The target is the probable chemoreceptor glutamine deamidase CheD from Haloarculaceae.

Target sequence: MAALPAESDTSERIKVSIADYAVAEAGTISTSGLGSCLGLAIYDPEAGVSALVHPMLPRRDGNDDRPPERFVDSGIDVVVDALLEHGASKASLRAKIAGGAAVVDFGSDDGDSIGDRNIEVAREELSDRGIELVGEEVGGDCGRTVKVDAATGDVNVSRTDGEETTL

Starting binder sequence: QSLREAYLEGFRELRALLGPDHGTPESFPRKMQEVYERIARERGAEAAIRFTDFMSALLYELGPRLKSMSDEAFLEVLREFQ

In silico complex, binder last:
């Protein structure tokens, strides 16, 4: 479900699938299965609304008709637009990212892993849009699960090695 | 079913959705989530994450040409990333 939950869902847990997103004002938004993919949270702490997107690939080609939330760059645009529709102010947006591990690496000797490229694109594209990246739990070789408190934008990152971090 | 066979099965399911006539743009991520959940249930989260990373890397490197990747080529690449 990409839209905010109905009022009856104030304690709801919203699971974001691979290459999907959600926006909410209450409850927990979560996504799992983060290896090289990113859990990319954008939120407005003044408005009390948060979004989470789970992109797989770094950049969407201009001719690519695949859904925008599959890519880091266009996925940012999708969730920013959704946040604005839900009352967020662009000037108030902040971001946190998790994931981008190098679990599988096809890279050449001179190339970054797909995880590294996802992180790099996220940093660049958030900066280009004036959205402050205020927390990261990225890289390494562990899988991750992200949980976002929709009202506050607090992010808990659980790693497959048992470590937990709050962003 | 071995982890290698589970990965090959998932690859085949995802490959079948590549190309103009085999699904909607939404079909591929939905299948990816489905395969992820199946492998996680049967083999654990790390195995499932490794699979989705493997597929993401193949998509990144090959794009639409992943449709033409044979089972044997997939297994050969998988062996190299042990």
């Amino acid at each position: 479900m990409a839209a905010l939950p109905a009022e009856s869902d104030t304690s709801e847990r919203i699971k974001v699938s691979i290459a999907d997103y959600a926006v909410a004002e209450a409850g927990t938004i979560s996504t799992s299965g983060l290896g090289s993919c990113l859990g990319l949270a954008i939120y407005d702490p003044e408005a009390g609304v948060s979004a989470l997107v789970h992109p797989m690939l770094p950049r969407r080609d201009g001719n690519d008709d695949r859904p925008p939330e599959r890519f880091v760059d266009s996925g940012i645009d999708v969730v920013v637009d959704a946040l604005l529709e839900h009352g967020a102010s662009k000037a108030s947006l902040r971001a946190k990212i998790a994931g981008g591990a190098a679990v599988v690496d096809f890279g050449s000797d001179d190339g970054d892993s797909i995880g590294d490229r996802n992180i790099e694109v996220a940093r660049e594209e958030l900066s280009d849009r004036g959205i402050e990246l205020v927390g990261e739990e990225v890289g390494g070789d562990c899988g991750r699960t992200v949980k976002v408190d929709a009202a506050t934008g607090d992010v808990n990152v659980s790693r497959t090695d048992g470590e937990e971090t709050t962003l | 079913q071995s982890l290698r066979e589970a990965y090959l099965e998932g690859f085949r399911e995802l490959r079948a959705l590549l190309g103009p006539d085999h699904g909607t743009p939404e079909s591929f991520p939905r299948k990816m989530q489905e395969v992820y959940e199946r492998i996680a249930r049967e083999r654990g989260a790390e195995a499932a994450i490794r699979f989705t990373d493997f597929m993401s890397a193949l998509l990144y490197e090959l794009g639409p040409r992943l449709k033409s990747m044979s089972d044997e080529a997939f297994l050969e690449v998988l062996r190299e990333f042990q």

However plausible, the structures and binding effects described here are computed predictions, not measurements.

Trial 1 makes the binder edits D53L and S56G. D53 hydrogen-bonds to target S36 and touches target G35 and V104, while S56 only grazes the target. When both edits enter the parent (the best design so far), predicted binding declines sharply. No reliable pose emerges. Leucine cannot make aspartate's hydrogen bonds and glycine tends to loosen a helix, so either could be responsible.

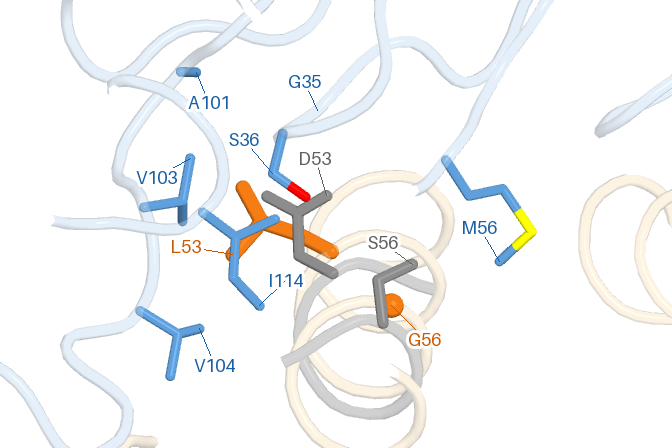
D53L and S56G near target G35, S36, M56 and V104, with old side chains gray, new ones orange and target residues blue. In every panel, a dashed line is a polar contact in that particular model; a bond that most other predictions lack is treated as absent in the text.

Trial 2 pairs T52N with Y60I. T52 brushes target I18 and G33, while Y60 lies against target L57, P58, I114 and R117, hydrogen-bonding to the last. In predicted binding, the advantage goes to the parent. N52 remains marginal, and I60 keeps only target L57 and I114, suggesting that isoleucine is too short to span this patch.

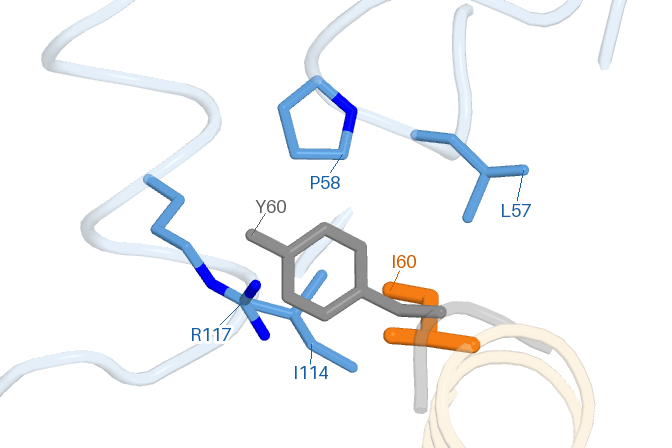
Y60I beside target L57, P58, I114 and R117.

Trial 3 combines Y60F, on that same patch, with E61D, shortening a side chain that touches target F106. Predicted affinity is essentially unaltered, and the parent stays. F60 keeps all four neighbors without the hydrogen bond, and D61 loses its contact. The ring appears to matter more than its hydroxyl here.

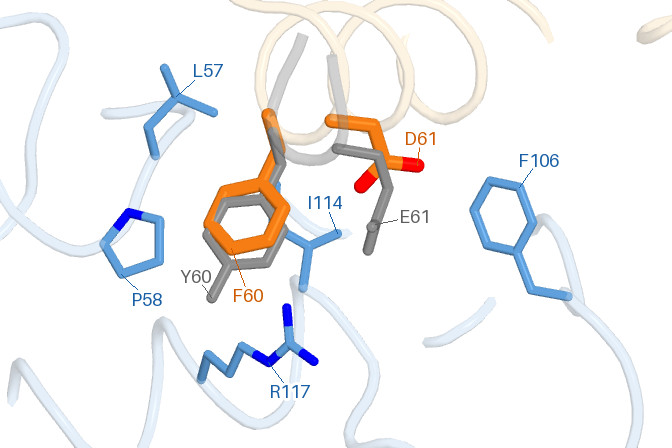
Y60F and E61D with target L57, P58, F106, I114 and R117.

Trial 4 introduces F28Y and R50W, at residues resting on target R70 and V103, respectively. Following these edits, the binder is expected to bind less tightly. Its placement is uncertain, so contacts cannot explain the loss, although both edits add bulk that may fit poorly.

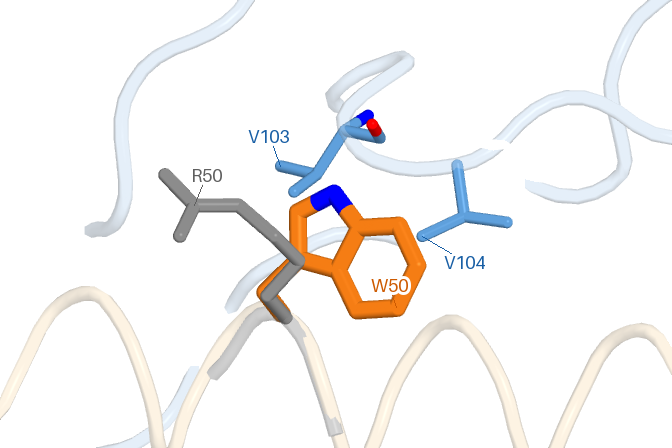
R50W near target V103 and V104, with the variant laid onto the parent's pose.

Trial 5 tries I49S and A57S. I49 sits against target G33, V103 and G143, and A57 against target F106. Modelled binding strength seems lower than the parent's. There is no dependable pose, but two polar side chains plausibly weaken what was nonpolar packing.

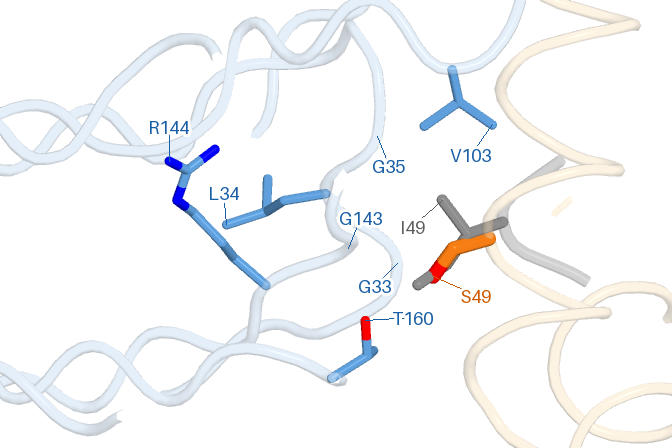
I49S among target G33, V103, G143 and their neighbors.

Trial 6 makes F54M and S56Y. F54 covers target V104 and F106, while S56 skims target S36, C37, M56, L57 and I114. In predicted binding, the variant is impaired. Y56 reaches target I18, C37 and M56, but M54 scarcely meets the old ring's partners. The added packing may not repay the loss.

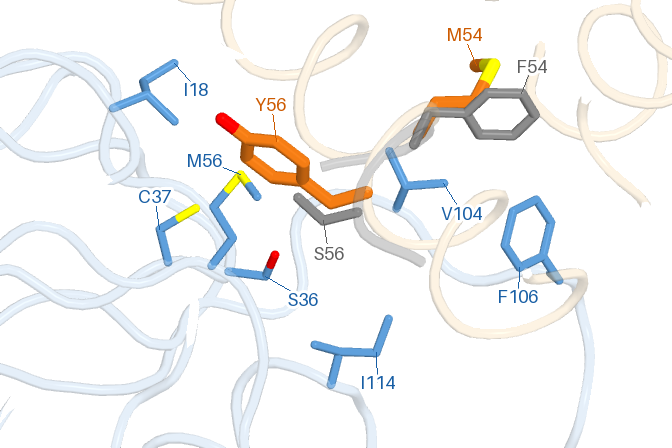
S56Y and F54M with target I18, C37, M56, V104 and F106.

Trial 7 joins D53S to F81R. D53 hydrogen-bonds to both the backbone and side chain of target S36, and F81 lies on target V104, D105 and F106. When these edits enter the parent, predicted binding improves, and both are carried forward. S53 keeps the bond to the S36 backbone, R81 touches target F106 and bonds to its backbone, and binder M32 gains target M56. Serine may avoid the cost of burying a charge while arginine adds a polar anchor, but their contributions cannot be separated.

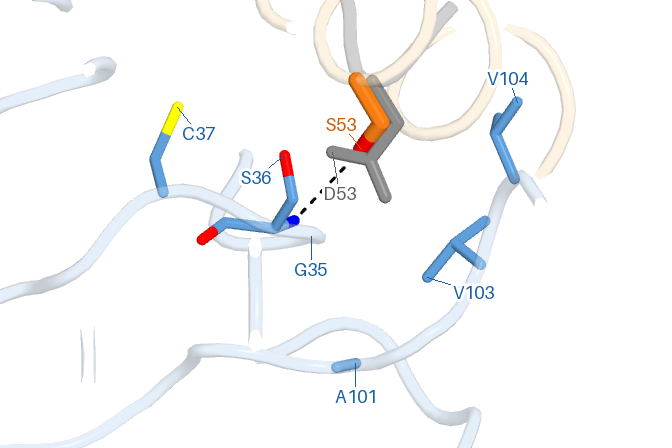
D53S beside target G35, S36, C37 and V104.

Trial 8 applies F54R and Y60F to this new parent, where F54 contacts target V104 and F106, and Y60 contacts target P58 and I114. The computed binding comparison favors the parent. F60 covers its patch well, but R54 loses target F106, and binder M32, Y36 and I49 each lose a contact. Replacing a ring with a charge beside nonpolar target residues is a likely cost.

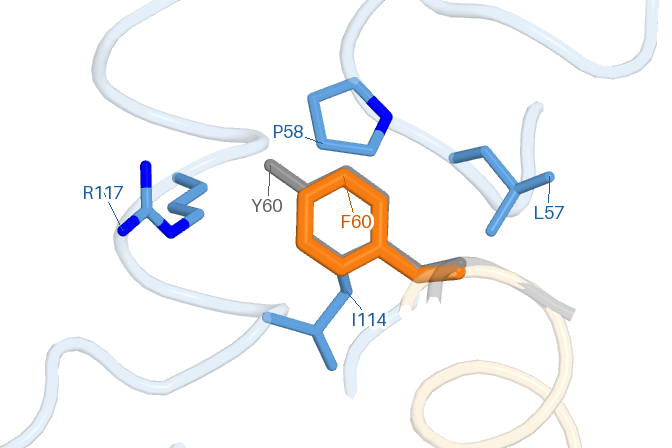
Y60F against target L57, P58, I114 and R117.

Trial 9 makes H22G and V77Y. H22, in a loop, has no lasting target contact, and V77 touches target F106. Predicted affinity is improved, and this variant becomes the parent. The backbones of binder G22 and G23 now hydrogen-bond to target R70. Y77 only brushes F106, but binder Y7 now meets that ring, and binder F28 gains target A19. Glycine's flexibility may let the loop turn toward R70, although neither edit is tested alone.

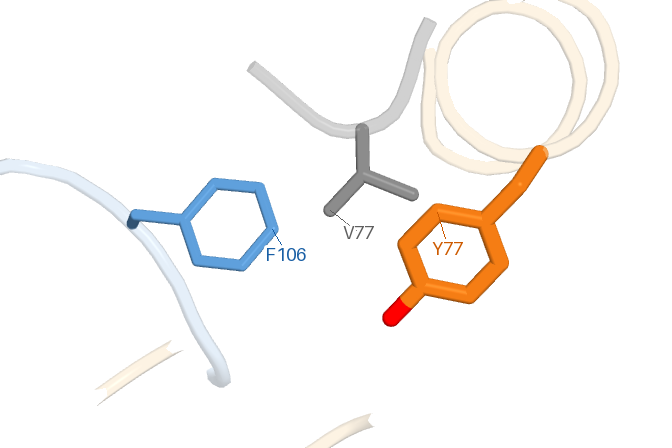
V77Y near target F106, with the old binder laid onto the new pose.

Trial 10 combines M32A and S53N. M32 touches target I18 and M56, and S53 bonds to the backbone of target S36. Following these edits, the binder is expected to bind about as tightly as the parent, which is retained. A32 keeps only I18, while N53 adds a bond to the S36 side chain. Binder E37 gains a salt bridge to target K15, and binder Y60 loses its bond to target R117. Gains and losses may cancel.

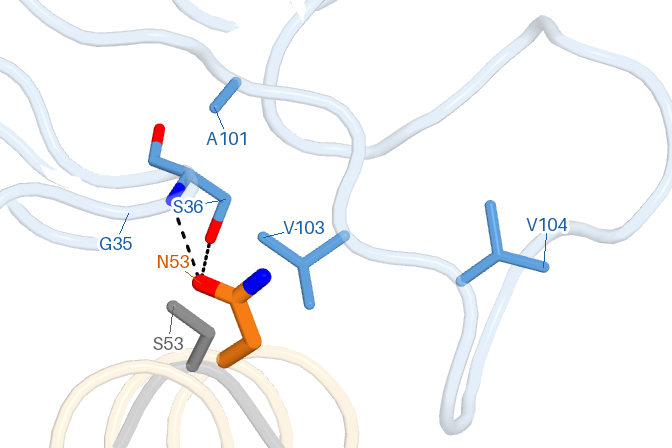
S53N beside target G35, S36, V103 and V104.

Trial 11 pairs Y7M with Y60F. Y7 bonds to the backbone of target D105 and leans on target F106, while Y60 covers its usual patch and bonds to target R117. Modelled binding strength seems far lower than the parent's. M7 makes no stable contact, F60 loses that bond and target L57, and the binder's glycine bonds to target R70 disappear. Since Y60F is tolerated in trial 3, losing Y7 is the likelier cause, though the parents differ.

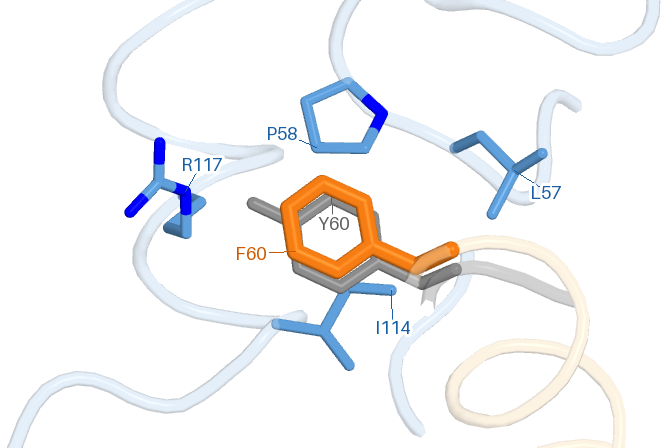
Y60F with target L57, P58, I114 and R117.

Trial 12 introduces P29R and F54Y. P29 fits against target A19 and D20, and F54 against target F106. In predicted binding, the variant is severely impaired. The binder adopts a different pose, in which neither new residue holds a contact. A long charged side chain or an added hydroxyl may be incompatible with the original fit.

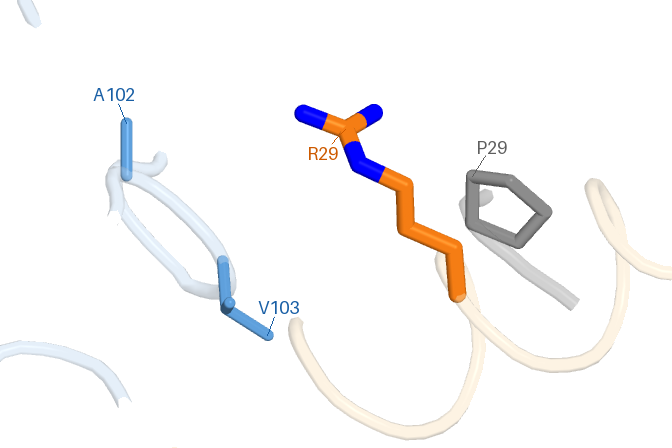
P29R with target A102 and V103, the old binder laid onto the new pose.

Trial 13 makes Q33R and I49A. Q33 touches target S17 and bonds to the backbone of target I18, while I49 rests on target G33 and G143. When these edits enter the parent, predicted binding declines steeply. R33 bonds to S17 instead, A49 hardly reaches the target, and binder M32, Y36 and Y60 each lose a contact. Glycines offer no side chain to meet a partner halfway, so alanine is probably too small, and the lost backbone bond may also count.

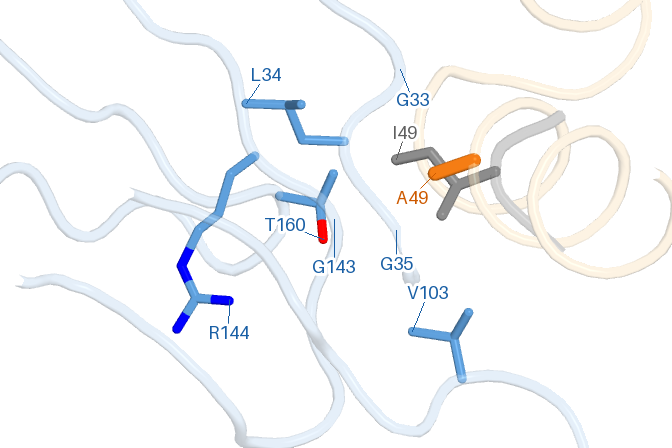
I49A among target G33, G35, V103 and G143.

Trial 14 tries S53N with R81F. S53 bonds to the target S36 backbone, and R81 now only skirts target F106, G107 and S108. In predicted binding, the parent has a large advantage. N53 adds contacts, whereas F81 holds none. The tolerance of S53N in trial 10 points toward R81F, but arginine's faint contacts do not explain so large a loss.

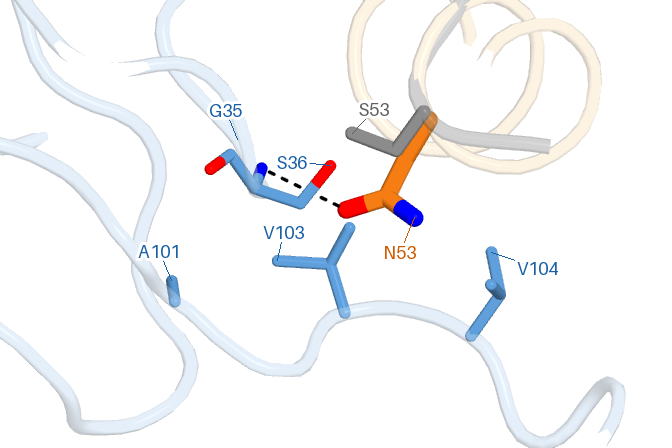
S53N near target S36, A101, V103 and V104.

Trial 15 combines S53D, at the residue bonded to target S36, with Y60N, at the ring spanning target L57, P58, I114 and R117. Predicted affinity is compromised. D53 recovers its starting contacts, but N60 keeps only L57. Binder Y7 also leaves target F106, and the glycine bonds to target R70 break. Losing the ring probably hurts, as in trial 2, and the restored charge may contribute.

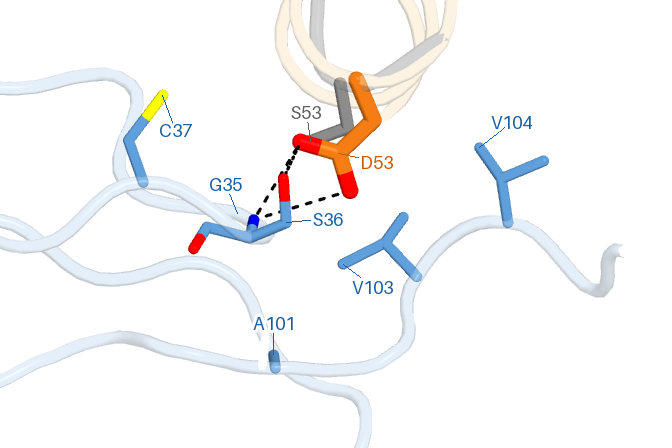
S53D beside target G35, S36, C37 and V104.

Trial 16 makes Y7V and G63Y. Y7 engages target D105 and F106, while G63, in a loop, just reaches target R66. Following these edits, the binder is expected to bind much less tightly. Y63 settles on R66, but V7 has no lasting contact. Target R70 trades binder G22 and G23 for T24 and P25, and binder D21 approaches the like-charged target D65. Both the missing Y7 ring and this repulsion could weaken the complex.

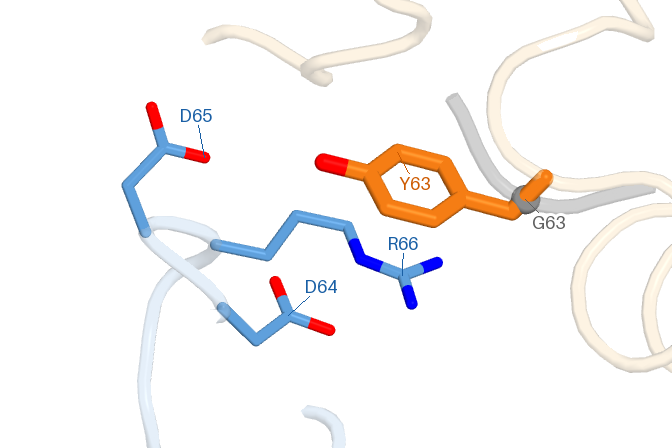
G63Y near target D64, D65 and R66.

Trial 17 introduces T24W and Y77W, at residues lightly touching target R70 and F106, respectively. In predicted binding, the variant is greatly impaired. W24 contacts target M56, L57, R66 and R70, and W77 covers F106. However, binder Y7 loses F106 and the glycine bonds to R70 vanish, suggesting that the large rings displace interactions worth more than those they add.

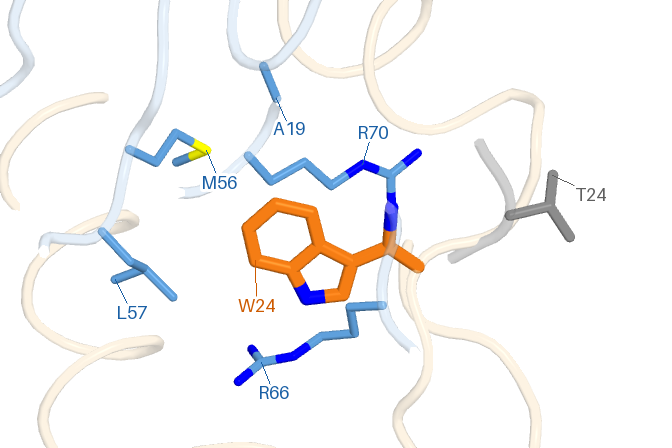
T24W with target M56, L57, R66 and R70, the old binder laid onto the new pose.

The best design overall is the trial 9 variant, carrying H22G, D53S, V77Y and F81R. It is predicted to bind far better than the starting binder, and its interface is modelled with confidence.

Final binder sequence: QSLREAYLEGFRELRALLGPDGGTPESFPRKMQEVYERIARERGAEAAIRFTSFMSALLYELGPRLKSMSDEAFLEYLRERQ

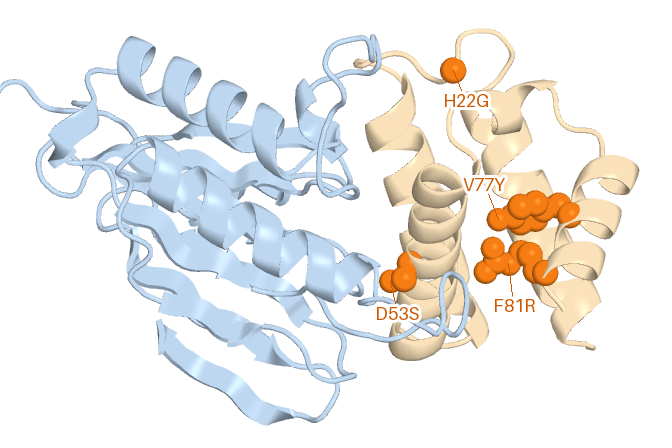
The whole final complex, with the target pale blue, the binder pale orange and the side chains that differ from the start as orange spheres.

The predictions favor a binder that lays two helices across this target. On one, binder F28, P29, M32 and Y36 provide largely nonpolar packing around target I18, A19 and M56, while binder Q33 bonds to the I18 backbone. On the other, the preferred side chains are a sizeable aliphatic one at 49 against target G33 and G143, a small neutral hydrogen-bonding one at 53 for target S36, phenylalanine at 54 for target F106, and an aromatic ring at 60 across target L57, P58, I114 and R117. Around this core, they favor tyrosine at binder position 7, arginine at 81, and a glycine loop at 22 and 23 that offers its backbone to target R70.

Because the edits come in pairs, these preferences remain inferences. The predictions argue against shrinking binder position 49, removing the rings at 7, 54 or 60, and adding bulk at 24, 29, 50, 56 or 63. They give little reward for extra contacts that come at the expense of the existing hold on target F106 and R70.